Target, acyl carrier protein from Gammaproteobacteria: MDNVEQQLLSIWQEIIHSAVINPQENLLDQGGNSLHFIKLASMVSKAFNLAVSPADIFTAGTIAALAQTIRQRQQV

Starting minibinder: SKAEIEAQRKETEDYVGDNPELAQVYLDEVKLELAAVFEKRAAFKRRYDAGEAQGEEGDALMAYIITLKKQIDHAKRTIATLERLIEEAKNQ

Predicted complex (target, then binder):
Amino acid sequence: MDNVEQQLLSIWQEIIHSAVINPQENLLDQGGNSLHFIKLASMVSKAFNLAVSPADIFTAGTIAALAQTIRQRQQV
Amino acid sequence: SKAEIEAQRKETEDYVGDNPELAQVYLDEVKLELAAVFEKRAAFKRRYDAGEAQGEEGDALMAYIITLKKQIDHAKRTIATLERLIEEAKNQ
């Protein structure tokens, strides 16, 4: 688990108030909803200085996939 | 409950404020959520009705189906609030 994934887990844990996150589990299955995804998109965009949308969160579906999306966008 | 429904409406209104663009982004996202959760509940309900889980496993499956129904209802209420706020913004 790398630094991007670690940061995403920390942010998501704060949003949904859970101590245990499986980065391979679908965010909806962890109790995530659209408001959580909007908050996540805002916080992640700021943390990584990238344009990450709520739709990107939905498409990624998991923390691990979102981390991959961010890593790819950082490699511009 | 009635108190929970009112708290949800207020939460949605407070988050969006006067911003119809934010309301539209939120609406698009909730519609995606609703579609996904609706299909998931339908699939789990078919499994339950077919008797694919019994005893404690069946009870757990039904509890999850009920949780998904609550999420569906919550999403529908959020949509209603957002559509009203967007429509109100058009009349400003």

All structures and binding outcomes here were computed predictions, with no experiment behind them.

In step 1, V30T was predicted to be beneficial for binding relative to the starting design. Val30, on the binder's second helix, had rested against target Ser34 and hydrogen-bonded to it through the backbone. Threonine kept a similar shape and bonded to Ser34 with its side chain, which may explain the gain, although binder Glu29 lost its backbone bond to that serine. This variant became the template, the best design so far and the base for further mutations.

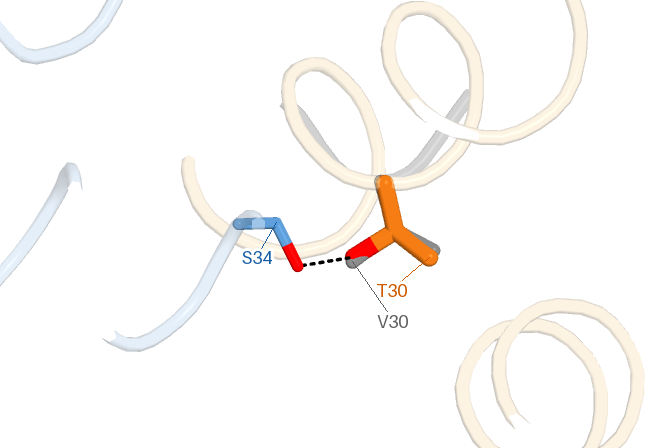
V30T beside target Ser34, with the old side chain in gray, the new one in orange and the target in blue. Only one of the repeated predictions is pictured each time, with dashes for its possible hydrogen bonds; only those that persist from model to model count as bonds in the text.

Step 2 altered the binder by Y26M, and its predicted grip on the target loosened sharply. Tyr26, on the second helix, had lain against target Leu35 and Ile38, whereas the methionine variant could not be placed reliably. A flexible chain was probably a poor substitute for a broad ring on this hydrophobic surface.

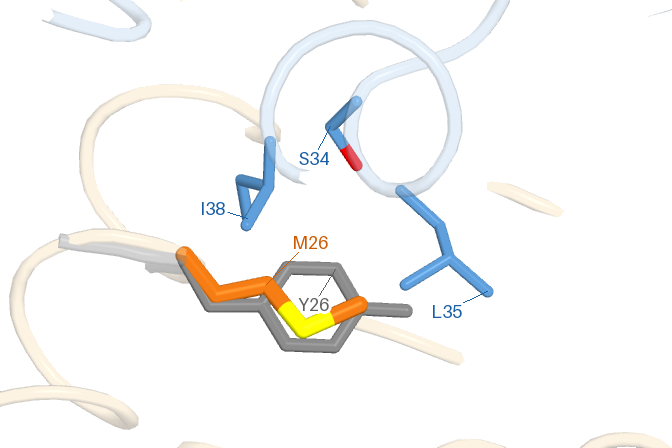
Y26M with target Ser34, Leu35 and Ile38.

In step 3, D28N gave a binder predicted to be about equivalent to the template. Neither aspartate nor asparagine at this second-helix position kept up any contact with the target, so the charge seemed to matter little. The mutation was not kept.

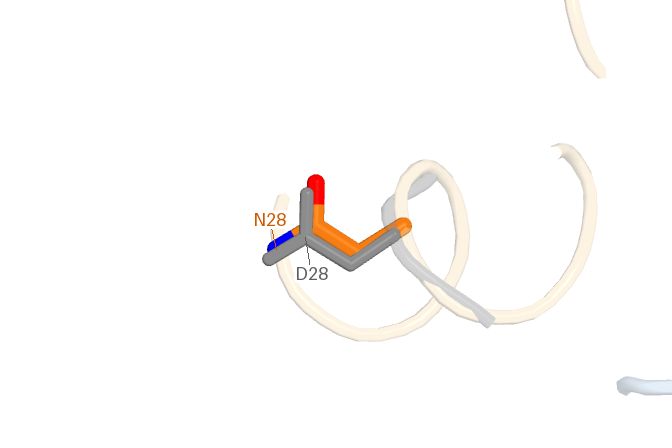
D28N, with no target residue near enough to be drawn.

Y15M+A36N, in step 4, was likely to be highly detrimental to binding. Tyr15, on the binder's first helix, had covered target Leu35 and Ile38, while Ala36, on its second, had only grazed target Leu28 and Phe58. No dependable complex emerged. Either losing the ring or placing a larger, polar group beside hydrophobic residues could have been responsible.

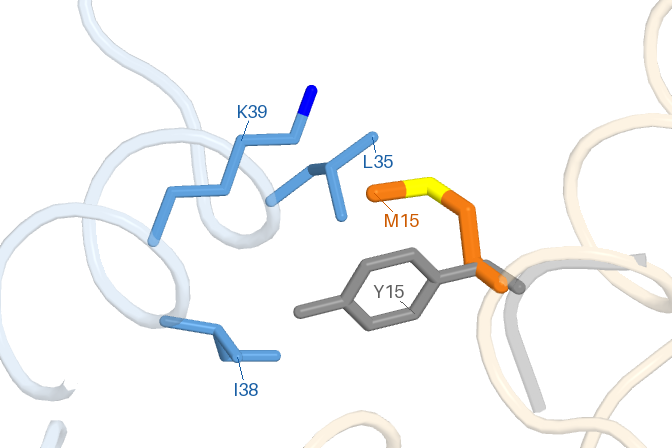
Y15M with target Leu35, Ile38 and Lys39, the variant overlaid on the template's pose.

Step 5 introduced V25A, which loosened the modelled grip. Val25, on the binder's second helix, had sat against target Pro54. Alanine lost that contact and merely brushed target Ile38, suggesting that a methyl group offered too little nonpolar bulk here.

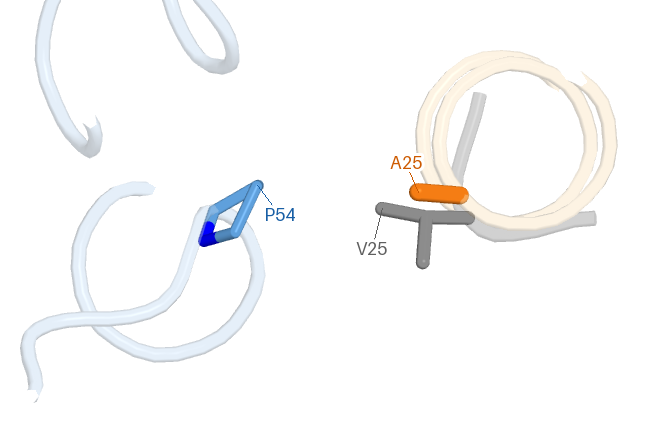
V25A beside target Pro54.

In step 6, V25I left the binder about as good as the template in the prediction. Isoleucine touched target Pro54 more lightly than valine had, but a branched hydrophobic side chain apparently sufficed. The template kept Val25.

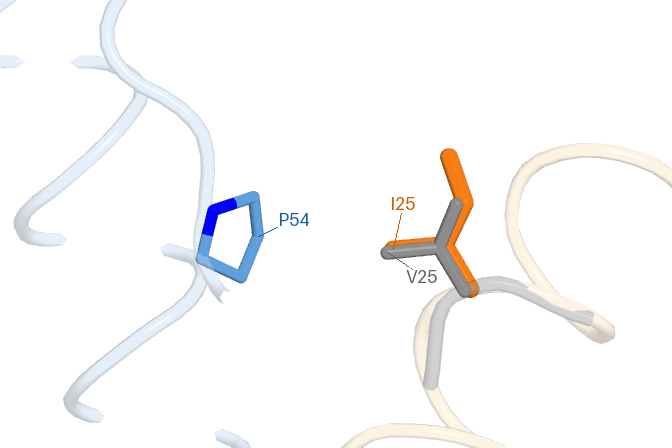
V25I beside target Pro54.

T30I+E33K, in step 7, was expected to harm binding severely. Binder Glu33, on the second helix, had leaned on target Asn33 and hydrogen-bonded to both the backbone and side chain of Ser34, which binder Thr30 also bonded. The variant had no credible placement. Neither new side chain could accept a hydrogen bond, a plausible cause, though their effects could not be separated.

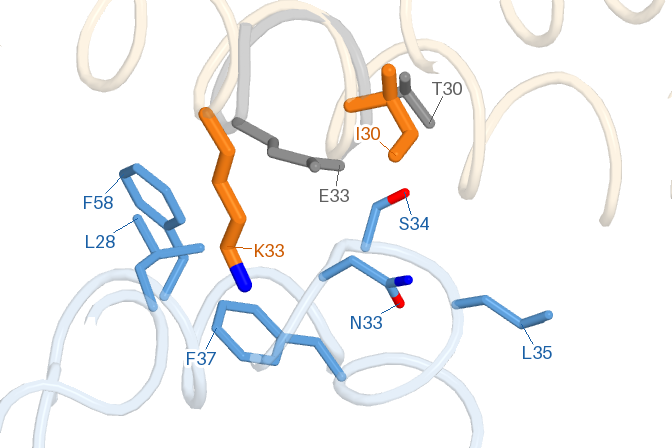
T30I+E33K overlaid on the template's pose, with target residues including Asn33, Ser34 and Leu35.

Step 8 changed the binder by E29K, and its computed hold became far weaker. Glu29, on the second helix, had met target Pro54 and accepted a hydrogen bond from the backbone of Ala55. With lysine, the binding arrangement was uncertain. Its long, positive side chain could not accept that bond and presumably offered no compensating fit.

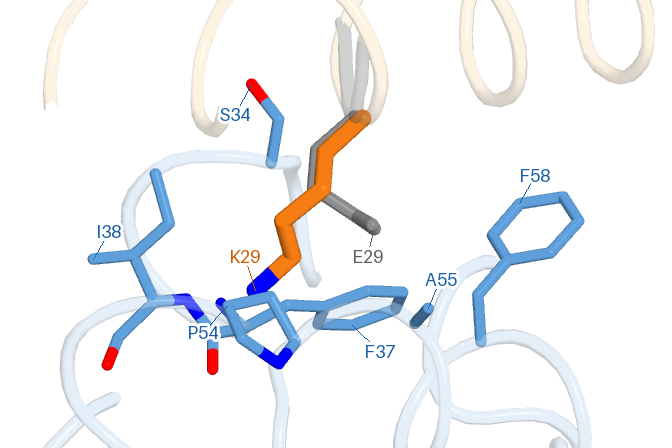
E29K overlaid on the template's pose, with target residues including Pro54, Ala55 and Phe58.

In step 9, T30N made a much poorer predicted binder than the template. Binder Thr30 had hydrogen-bonded to target Ser34, and although asparagine can also form such bonds, no trustworthy complex resulted. The position seemed to favor the compact, branched shape shared by valine and threonine over polarity alone.

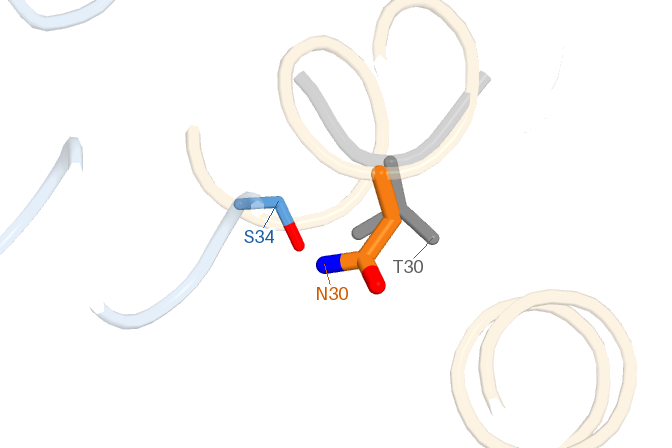
T30N overlaid on the template's pose, beside target Ser34.

K40F, in step 10, was predicted to be strongly detrimental. Lys40, farther along the binder's second helix, had formed a salt bridge with target Asp29. The variant could not be positioned with confidence, probably because an uncharged ring could not replace lysine as a partner for the carboxylate.

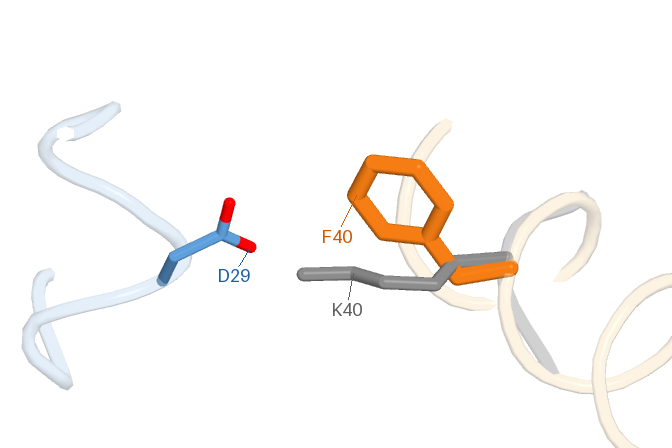
K40F overlaid on the template's pose, beside target Asp29.

Step 11 applied V25F+L32I to the second helix, greatly loosening the expected grip. Binder Val25 had contacted target Pro54, and binder Leu32 had nestled against target Phe58. The variant's placement was unresolved. The bulky ring may have crowded Pro54, or isoleucine's branching may have fitted Phe58 badly, but neither mutation was tested alone.

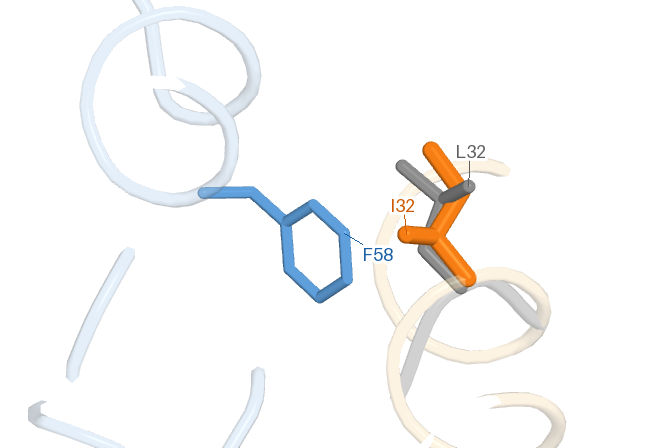
L32I beside target Phe58, the variant overlaid on the template's pose.

In step 12, Y26L produced a far poorer binder by prediction. Binder Tyr26 had covered target Leu35 and Ile38, and leucine, like methionine, yielded no reliable complex. Together these results suggested that hydrophobicity was insufficient without tyrosine's size or flat ring.

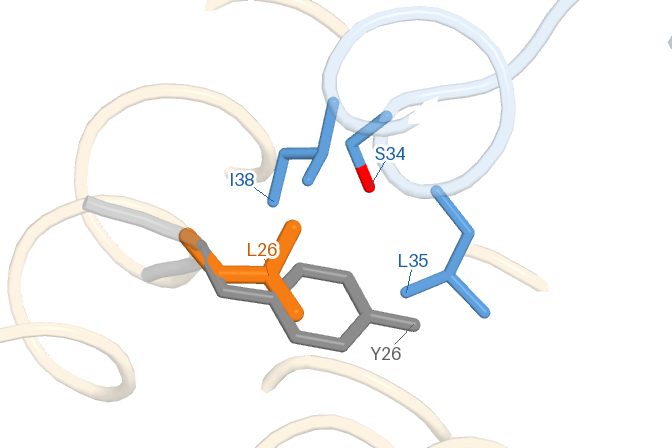
Y26L with target Ser34, Leu35 and Ile38.

Y15F, in step 13, was likely to benefit binding relative to the template. Binder Phe15 lay against target Leu35 and Ile38 just as tyrosine had, so the contacts did not explain the gain. A ring without a polar hydroxyl may simply have suited this nonpolar patch better. Y15F joined V30T in the template.

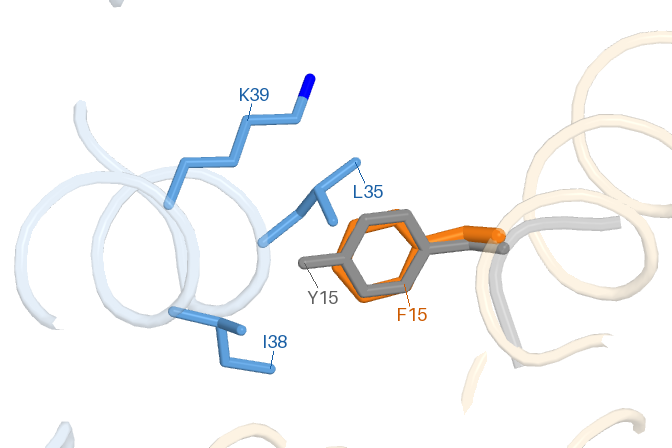
Y15F with target Leu35, Ile38 and Lys39.

Step 14 altered the binder by E29D, and the modelled grip slackened greatly. Aspartate still touched target Pro54 but lost the bond to the Ala55 backbone, instead contacting and hydrogen-bonding to target Ser34. Binder Thr30 also gained a backbone bond to Ser34. These additions apparently did not offset having a shorter side chain with less nonpolar surface and a charge that no longer reached Ala55.

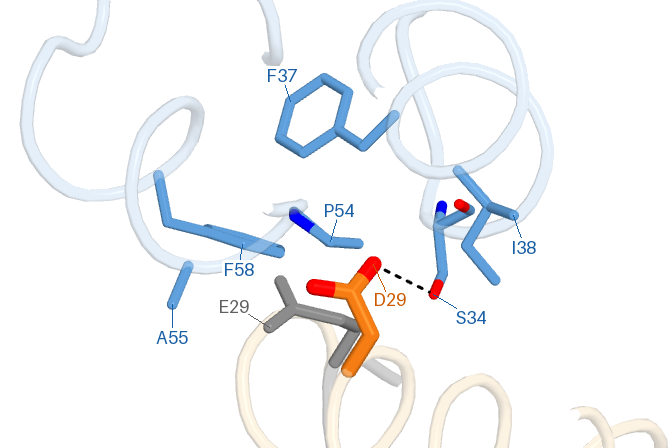
E29D with target residues including Ser34, Pro54 and Ala55.

In step 15, E33D made the binder much worse than the template in the prediction. Binder Glu33 had engaged target Asn33 and Ser34, while the aspartate variant found no convincing placement. Since the charge was unchanged, glutamate's reach to the serine's backbone and hydroxyl was probably what mattered.

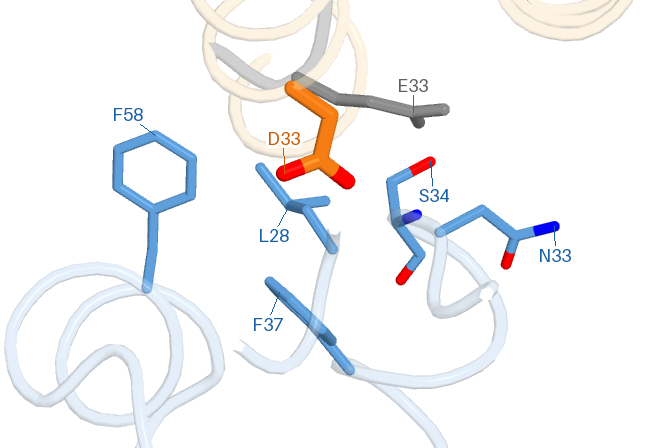
E33D overlaid on the template's pose, with target residues including Asn33 and Ser34.

E29Q, in step 16, was likely neutral for binding. Glutamine stayed against target Pro54, lost the Ala55 bond and bonded to target Ser34 through its own backbone. Binder Thr30 switched from a side-chain to a backbone bond with Ser34, and Tyr64, on the binder's third helix, gained a hydrogen bond to target Asp29. A negative charge at binder position 29 thus appeared dispensable, but the template stayed unchanged.

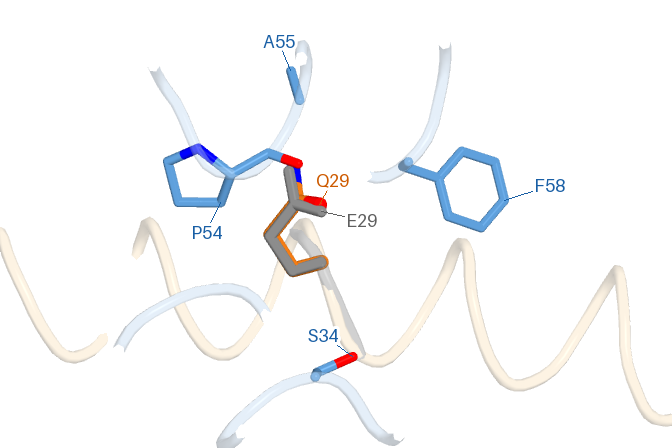
E29Q with target Ser34, Pro54, Ala55 and Phe58.

Step 17 introduced V25T+K40S, and the predicted hold weakened drastically. Threonine put a hydroxyl where binder Val25 had met target Pro54, and serine removed the charge that had paired with target Asp29. No well-defined complex remained. The result echoed K40F, although either mutation could have contributed.

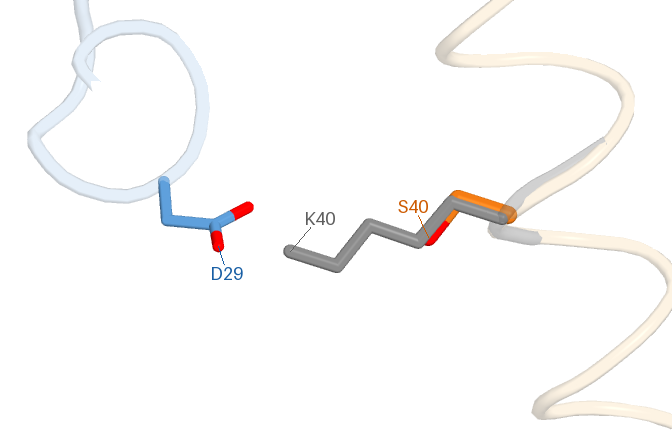
K40S beside target Asp29, the variant overlaid on the template's pose.

In step 18, A36P+Q71N gave a poorer predicted binder, which sat differently on the target. Binder position 36 traded faint contacts with target Leu28 and Phe58 for one with Ala55. On the binder's third helix, Gln71 had bonded to the backbone of target Gly32, whereas Asn71 lay against target Leu28 and bonded to Asn26 and the Phe58 backbone. Proline may have distorted the second helix, but its role was not isolated.

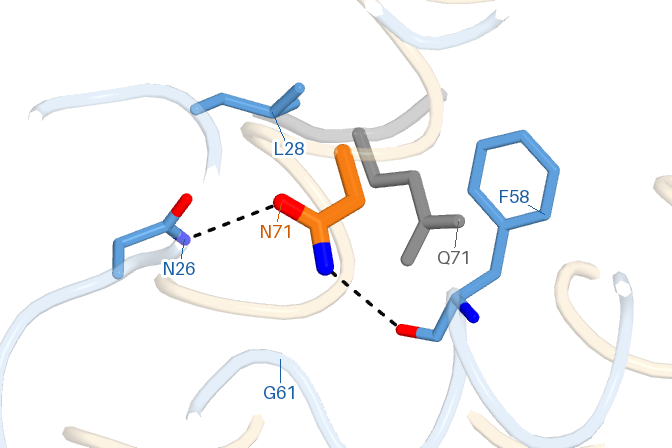
Q71N with target Asn26, Leu28, Phe58 and Gly61, the template overlaid on the variant's pose.

E29L+V37L, in step 19, was predicted to be beneficial and was carried into the template. Binder Leu29 gave up the Ala55 bond but spread across target Ser34, Phe37, Pro54 and Phe58, with a backbone bond to Ser34. Binder Leu37, also on the second helix, skimmed target Leu28, where valine had made no lasting contact. Elsewhere, binder Glu11 gained contact with target Leu35, and binder Phe15 with target Lys39. Binder Thr30 switched to a backbone bond with Ser34, and binder Gln71 lost its bond to target Gly32. Broader hydrophobic packing plausibly drove the gain, though neither mutation could be credited alone.

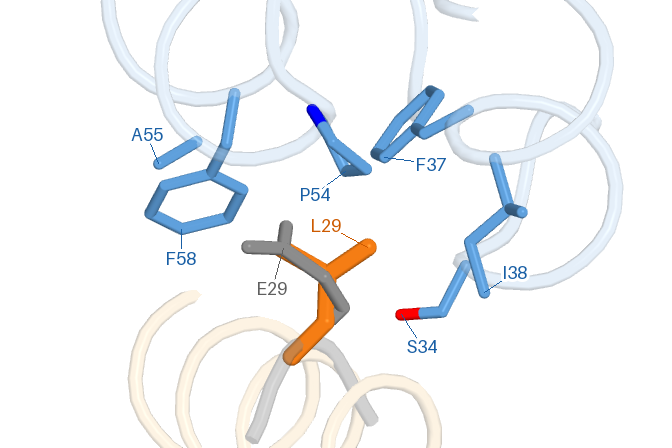
E29L with target residues including Ser34, Phe37, Pro54 and Phe58.

The best design overall carried Y15F+E29L+V30T+V37L and was predicted to bind far better than the start, with a confidently modelled interface.

Final sequence: SKAEIEAQRKETEDFVGDNPELAQVYLDLTKLELAALFEKRAAFKRRYDAGEAQGEEGDALMAYIITLKKQIDHAKRTIATLERLIEEAKNQ

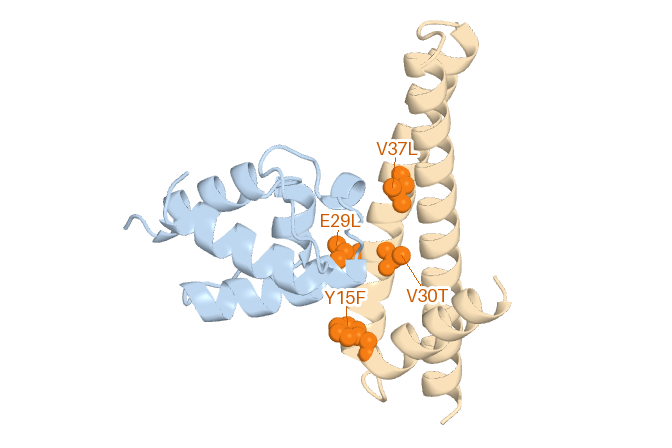
The whole final complex, with the target in pale blue, the binder in pale orange and the side chains changed by Y15F+E29L+V30T+V37L as orange spheres.

The predictions favored a binder whose second helix carried most of the interface, combining hydrophobic packing with well-placed polar groups. Over target Leu35 and Ile38, they preferred aromatic rings, namely binder Phe15 and Tyr26. Around target Phe37, Pro54 and Phe58, the best design used aliphatic residues: Leu29 (tested only together with Leu37), Leu32 and a small Ala36. Valine or isoleucine served at binder position 25. Target Ser34 was best met by the full reach of binder Glu33 and a compact Thr30, although the threonine's side-chain bond did not persist. Target Asp29 paired with the positive charge of binder Lys40 and a hydrogen bond from Tyr64, while binder Gln71 bonded to the backbone of target Leu28.

In the binder, the predictions disfavored trading the ring at 26 for methionine or leucine, shortening Glu29 or Glu33 to aspartate, and placing alanine at 25, lysine at 29, asparagine at 30 or phenylalanine at 40. Methionine at 15, isoleucine at 32, lysine at 33, asparagine or proline at 36 and serine at 40 also looked risky, but were seen only alongside other mutations.